# Fitting a nanobody to the flagellar assembly factor FliW

This site on FliW, a flagellar assembly factor from Spirochaetota, poses a problem of mixed chemistry. Aromatic and aliphatic side chains lie among charged residues, mostly on loops, so a binder must cover nonpolar surface without stranding polar groups. The structures and outcomes described here all come from computation, and none is measured.

Target: MKIVTKAFGEIEISEKQKITVKDGLLGFEDIHDFVLLDFDEGSPFYWLQAEKIPEIAFLIVDPKLIIEDYELDVDAHDLEKLEIKNDEDMINFAIVTLNDNPAKTSVNLLGPIVINKVTHQAKQLISLSDKYSVRHPLLSQKEA

Starting nanobody: EVQLVESGGGLVQAGGSLRLSCVASGIKYGLFYMAWYRQPPGNERDWVATIFDGNTFYADSVKGRFTVSRDNAKNTLYLQMNSLEPEDTATYYCWDVARQIWGQGTLVTVSS

In silico complex, binder last:
């Protein structure tokens, strides 16, 4: 099937890439239908594109690539709502906050997006850990 | 494999203009979050300009003189540099921020 994106124009996707974000994302609660785009092999980033709204999309990253020991510490009731029974059935992503100076780009580790790999249902949750920040630096070294 | 290749650098007199190109190959989808950096001789890389989501941003030292743009049909990023000054002498790099890939650079020399 084909969708229209502001960033890439018209692109071809498969039904397997569709994600339903229950209750939407913070600030975008009315939008539930998204498509998960993987980038080129070896990229740590993914693109979460609103299926029907070309201008709404989010750059997202596996938080374990930012903090190796990242742990998803969330309310068990929220995992039940996603029908997640085993850690193997889920993946999680953190939203990247872009900056006009790319060296100031940050990652929201406090508000992960959790996806059930089987049902393709997702929610943005709130980490119960006090170790994580909404503005964790993506690049911890000086500018290239 | 993904590659970024810059071109268009060279020797130019102060007050002149150059247009740099950065051609991406092997990418999936297209360009969306791109930046230009420059490295003056003997110095660190400095941010020059960013383009994403139809918006452009510039370092104060180049505002009004430089324009970043892209052509997604050609997977090409451009930097139009006008009113060049000797202080603009540097190797210019394009950077795909989302894919975390640098080009190899193109040298710009501005003579007085």
């Amino acid at each position: 099937m084909k969708i229209v994106t502001k960033a890439f124009g018209e692109i071809e996707i498969s039904e397997k890439q569709k994600i339903t974000v229950k209750d939407g994302l913070l600030g975008f609660e009315d939008i539930h239908d998204f498509v998960l785009l993987d980038f080129d092999e070896g990229s740590p980033f993914y693109w979460l594109q609103a299926e029907k709204i070309p201008e709404i999309a989010f750059l997202i990253v596996d938080p374990k690539l930012i903090i190796e020991d990242y742990e998803l510490d969330v309310d068990a009731h929220d995992l039940e709502k996603l029908e997640i029974k085993n850690d193997e059935d889920m993946i999680n992503f953190a939203i990247v906050t872009l900056n006009d100076n790319p060296a100031k780009t940050s990652v929201n580790l406090l508000g992960p997006i959790v996806i059930n790999k089987v049902t393709h249902q997702a929610k943005q949750l709130i980490s119960l850990s006090d170790k994580y920040s909404v503005r964790h630096p993506l690049l911890s070294q000086k500018e290239a | 494999e993904v590659q970024l290749v810059e071109s268009g650098g060279g020797l130019v007199q102060a007050g002149g203009s150059l247009r740099l190109s950065c051609v991406a190959s092997g990418i999936k989808y297209g360009l969306f979050y791109m930046a230009w950096y420059r490295q003056p001789p003997g110095n660190e890389r400095d941010w020059v300009a960013t383009i994403f989501d139809g918006n452009t941003f510039y370092a104060d030292s180049v505002k009004g003189r430089f324009t970043v743009s892209r052509d997604n049909a050609k997977n090409t990023l451009y930097l139009q540099m006008n009113s060049l000054e000797p202080e603009d002498t540097a190797t210019y790099y394009c950077w795909d921020v989302a894919r975390q890939i640098w080009g190899q650079g193109t040298l710009v020399t501005v003579s007085s």

Numbering is sequential along each chain, not by an antibody scheme. Target residues carry the label FliW, and all others belong to the nanobody. Each trial mutates the running best and is compared with it.

## Contacts across the three binding loops

Trial 1 is K28E+Q100Y. In CDR1, K28 forms a salt bridge with FliW D38 and a backbone hydrogen bond to FliW D40, while Q100 in CDR3 rests on FliW F45. The pair is predicted to be tolerated, and the running best stands. The pose differs, however: E28 has no stable partner and Y100 meets FliW K6 and A7, so the tie says little about the original contacts.

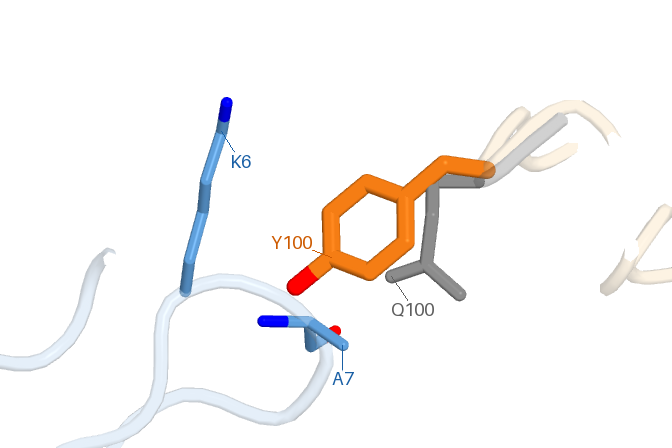
Q100Y near FliW K6 and A7, with the old binder laid onto the new pose, the old side chain gray, the new one orange and target residues blue. Here and below, any dashes link polar atoms that lie close in one sampled model; a bond that most other predictions lack is treated as absent in the text.

Trial 2, D53Q+V97P, replaces a CDR2 salt bridge to FliW K6 and a CDR3 contact with FliW P102. Predicted affinity is much lower, and no reliable pose emerges. The lost charge or proline's constraint on the backbone could be responsible.

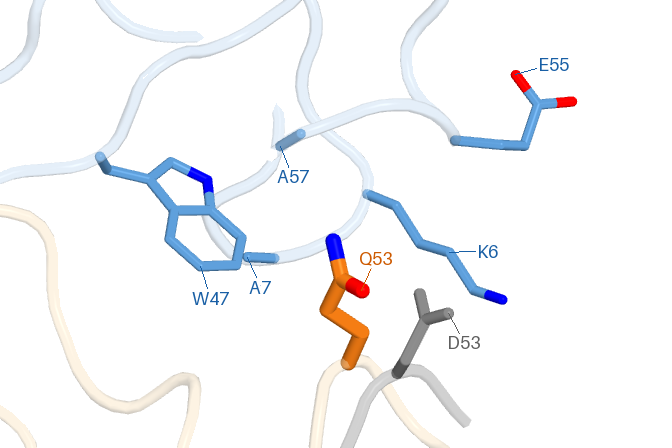
D53Q with FliW K6, A7, W47, E55 and A57.

Trial 3 makes G26H+Y33N in CDR1. G26 grazes FliW D40, whereas Y33 lies against FliW L98 and hydrogen-bonds to FliW T105 and the N99 backbone. The combination is predicted to be very damaging and leaves the pose uncertain. Asparagine may be too short to replace the ring.

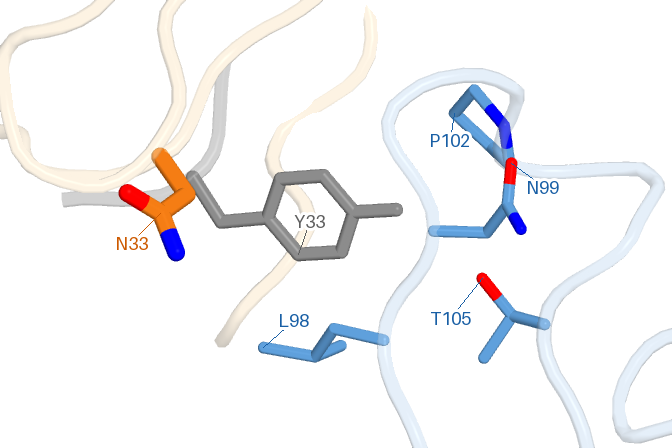
Y33N with FliW L98, N99, P102 and T105.

In trial 4, I27T+F57L, the CDR1 isoleucine only brushes FliW D40, and the CDR2 phenylalanine leans on FliW D100. Predicted affinity is far lower. Without a dependable pose, the cause remains unclear.

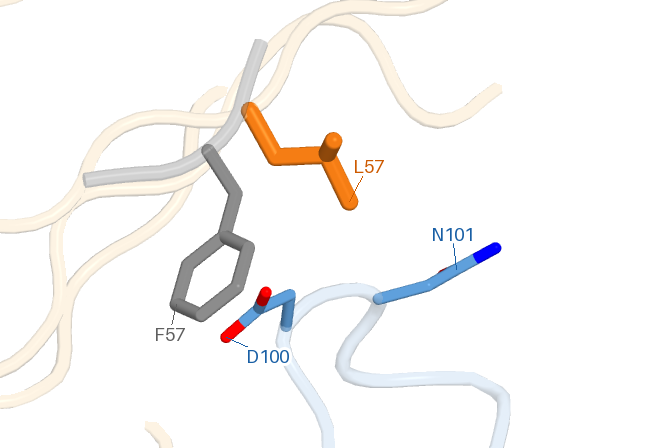
F57L with FliW D100 and N101.

Trial 5 combines G30L+T50I+F57Y. G30 just reaches FliW F8, T50 hydrogen-bonds to the FliW D100 backbone, and F57 contacts the same aspartate. These mutations are predicted to be severely damaging, again with no trustworthy pose. Isoleucine cannot supply threonine's hydrogen bond, which may contribute.

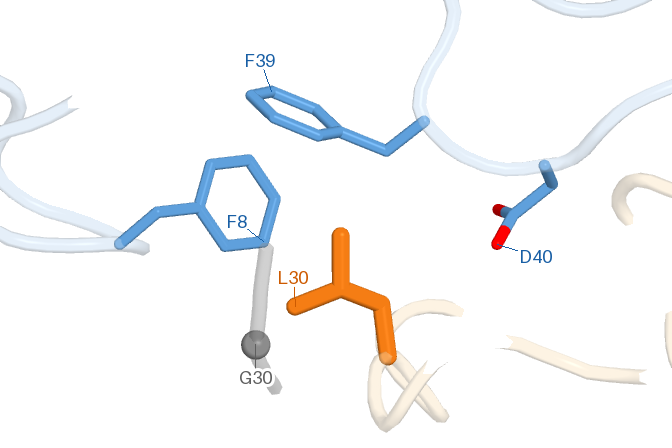
G30L with FliW F8, F39 and D40.

## CDR3 and CDR2

Trial 6 introduces A98L+Q100L in CDR3, where A98 touches FliW L59 and Q100 touches FliW F45. Predicted affinity is higher, and this becomes the running best. L98 contacts FliW F39 and L59 and makes a backbone hydrogen bond to FliW S43, while L100 covers FliW P44 and F45. The leucines probably bury more of this nonpolar patch.

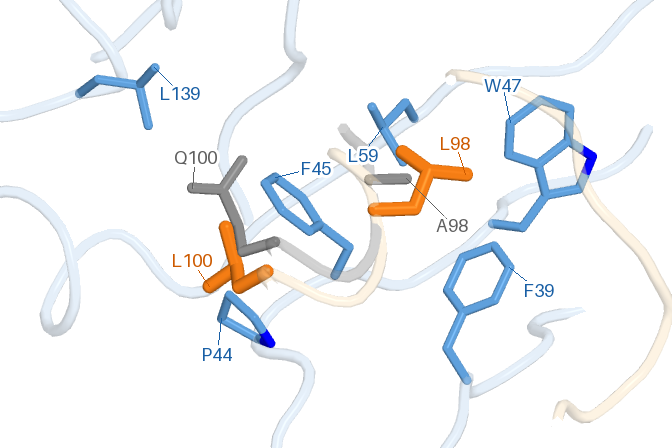
A98L+Q100L with FliW F39, P44, F45, W47, L59 and L139.

Trial 7, F57I+L100F, alters the residue against FliW D100 and the leucine on FliW P44 and F45. It is predicted to be strongly damaging. I57 keeps its partner, but F100 retains only FliW F45, and F32 loses FliW A7 and F8. The disturbance appears to spread beyond the mutated sites.

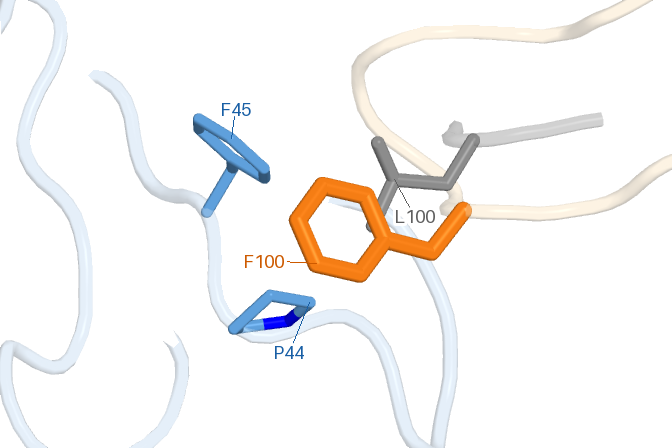
L100F with FliW P44 and F45.

Trial 8 is D53N+F57L, at CDR2 residues that pair with FliW K6 and rest on FliW D100, respectively. Predicted affinity is much lower, and the pose is unresolved. Both mutations of D53 have removed its charge, but F57L has also appeared in an earlier setback, so either could be at fault.

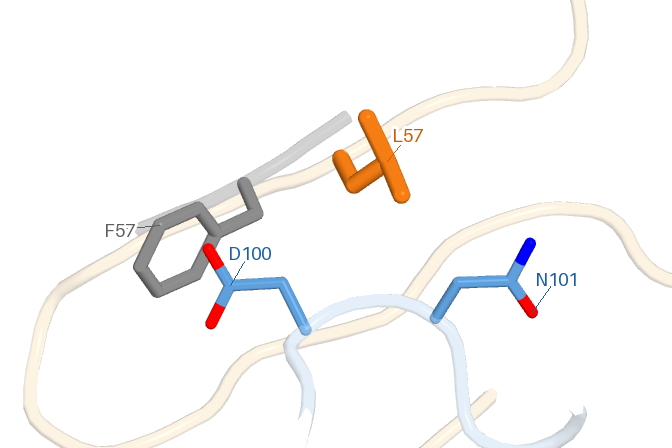
F57L beside FliW D100 and N101.

Trial 9, L98F+L100I, reshapes the leucines lying on FliW F39, L59, P44 and F45. The prediction is for far lower affinity, with no credible pose. Both replacements are hydrophobic, which suggests that shape matters too.

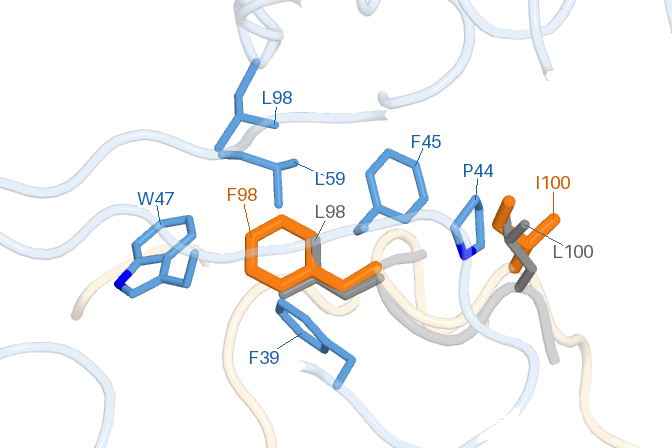
L98F+L100I with FliW F39, P44, F45, W47, L59 and L98.

Trial 10 makes G54D+V97L+L98T. G54 has no lasting contact, V97 touches FliW P102, and L98 sits on FliW F39 and L59. The set is predicted to be highly advantageous, and all three mutations are carried forward. D54 forms a salt bridge with FliW K6, L97 reaches FliW L138, and T98 keeps FliW L59 and the S43 hydrogen bond but loses F39. The new charge pair and longer side chain at 97 are plausible contributors, though neither is tested alone.

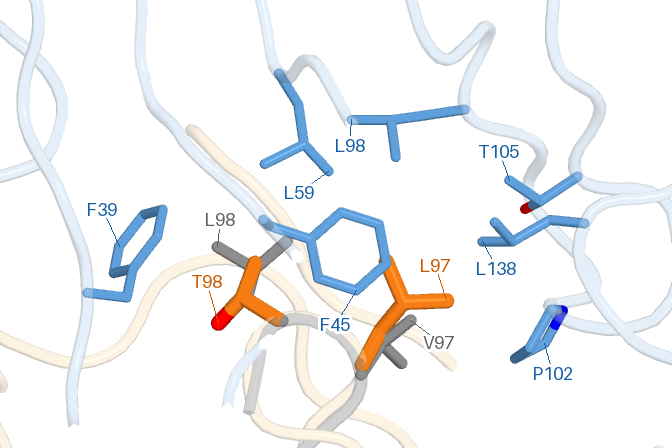
V97L+L98T with FliW F39, F45, L59, L98, P102, T105 and L138.

## The nonpolar surface around FliW F8 and F39

Trial 11 is Y29A+G30H. Y29 nestles among FliW F8, I11, L37 and F39 and hydrogen-bonds to the FliW D38 backbone, while G30 skims FliW F8. Predicted affinity is sharply lower, and no convincing pose is found. Alanine probably leaves this hydrophobic cluster unfilled.

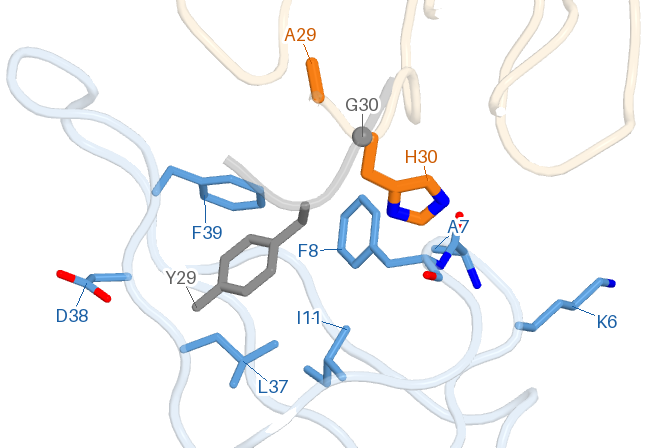
Y29A+G30H laid onto the earlier design's pose, with FliW K6, A7, F8, I11, L37, D38 and F39.

Trial 12, F57N+T98L, changes the ring against FliW D100 and the threonine by FliW S43 and L59. The pair is predicted to be advantageous and gives a new running best. N57 hydrogen-bonds to FliW D100, L98 regains FliW F39, and L97 picks up FliW F45. An amide may suit the aspartate better than a ring does, although the restored leucine could also explain the gain.

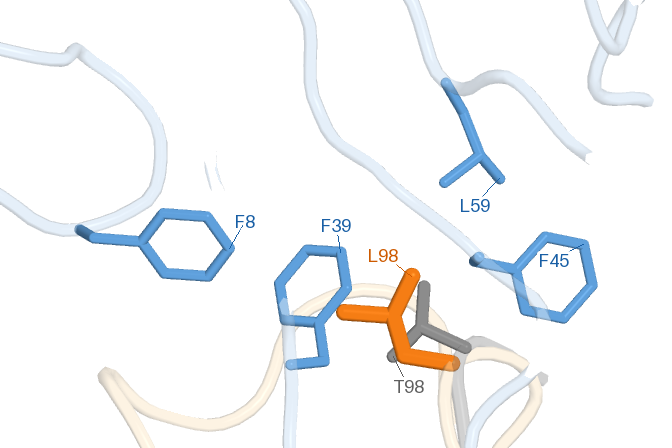
T98L with FliW F8, F39, F45 and L59.

Trial 13 tries Y29K+G30Y, replacing the tyrosine among FliW F8, I11, L37 and F39 and the glycine at their edge. Predicted affinity is lower. Y30 meets FliW F8, but K29 makes only a backbone hydrogen bond to FliW D40, and K28 loses its salt bridge. A ring one position along apparently cannot substitute for Y29.

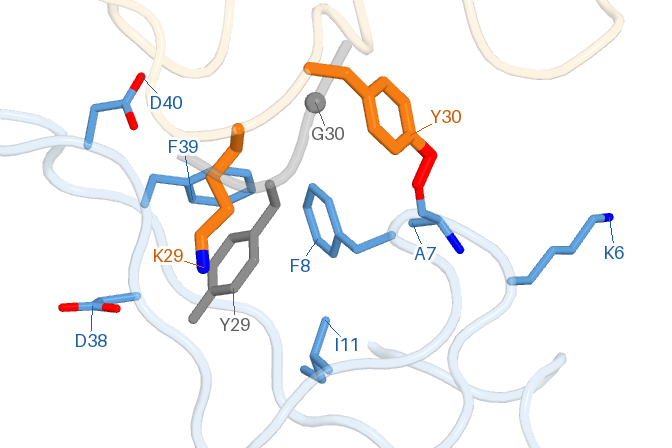
Y29K+G30Y with FliW K6, A7, F8, I11, D38, F39 and D40.

## The stretch from FliW L98 to P102

Trial 14 is G26K+Y33Q. G26 lies at the fringe of FliW D40, and Y33 contacts FliW L98 and P102 while hydrogen-bonding to the FliW N99 backbone. The result is predicted to be very damaging. K26 gains nothing, Q33 keeps only the hydrogen bond, and D54 loses its salt bridge. Together with trial 3, this suggests that the ring matters, although both trials also replace G26.

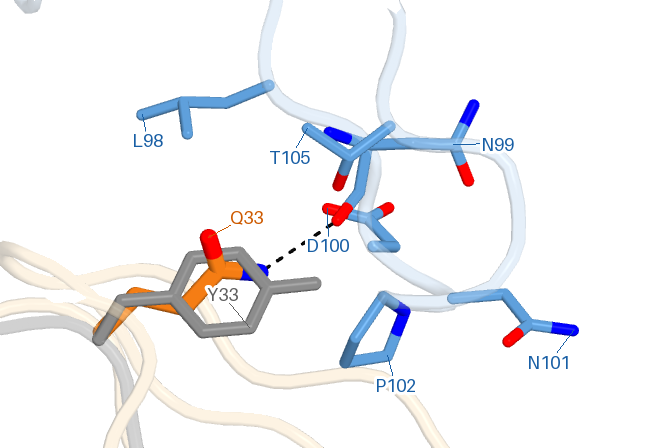
Y33Q with FliW L98, N99, D100, N101, P102 and T105.

In trial 15, G30M+T50L, the glycine borders FliW F8, and the threonine touches FliW D100 and hydrogen-bonds to its backbone. Predicted affinity is lower. M30 rests on FliW F8 and L50 on FliW D100 and P102, but the hydrogen bond from position 50 disappears. The added packing seems not to repay that loss.

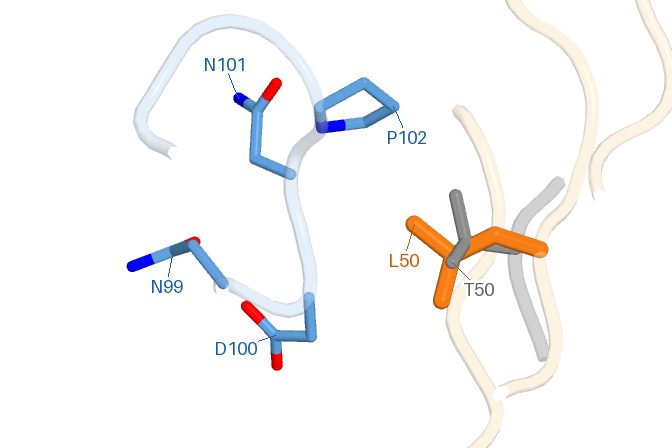
T50L with FliW N99, D100, N101 and P102.

Trial 16 combines L31F+T50Y+W95Y. L31 lightly touches FliW A7 and F8, T50 engages FliW D100, and W95 in CDR3 lies on FliW P102 and L139. It is predicted to be severely damaging. F31 remains peripheral, Y50 trades its hydrogen bond for contact with FliW P102, and Y95 has no consistent partner. Framework W47 also loses FliW N101 and P102, perhaps because the bulkier residue at 50 crowds it.

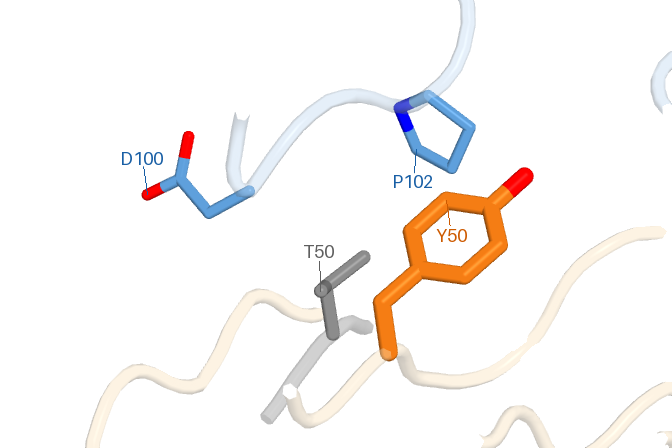
T50Y with FliW D100 and P102.

## What FliW asks of a binder

The best design is that of trial 12, carrying G54D+F57N+V97L+A98L+Q100L. Its interface is modelled with confidence, and its predicted affinity is far higher than that of the start.

Final nanobody: EVQLVESGGGLVQAGGSLRLSCVASGIKYGLFYMAWYRQPPGNERDWVATIFDDNTNYADSVKGRFTVSRDNAKNTLYLQMNSLEPEDTATYYCWDLLRLIWGQGTLVTVSS

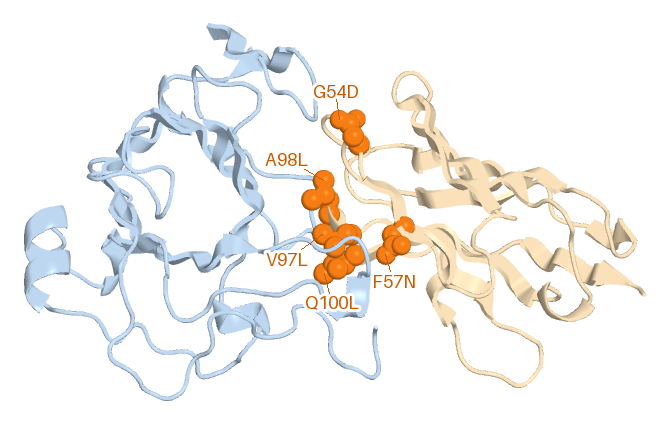
The final complex, with FliW pale blue, the nanobody pale orange and side chains that differ from the start as orange spheres.

The predictions favor aromatic anchors: Y29 among FliW F8, I11, L37 and F39, F32 against FliW F8 and W47, Y33 and F52 on FliW L98, and W47 and W95 on FliW P102. In CDR3 they favor leucines at 97, 98 and 100 over the patch formed by FliW F39, P44, F45, L59 and L98, though threonine can also serve at 98.

Around this core, they favor matched polar partners: K28 for FliW D38, R99 for FliW D40, D54 for FliW K6, and the small hydrogen-bonding T50 and N57 for FliW D100.

The predictions disfavor losing the rings at 29 and 33, neutralizing D53, enlarging T50, replacing the glycines at 26 and 30, and exchanging the leucines at 98 and 100 for phenylalanine or isoleucine. Because every trial changes several residues, these preferences remain inferences from combinations.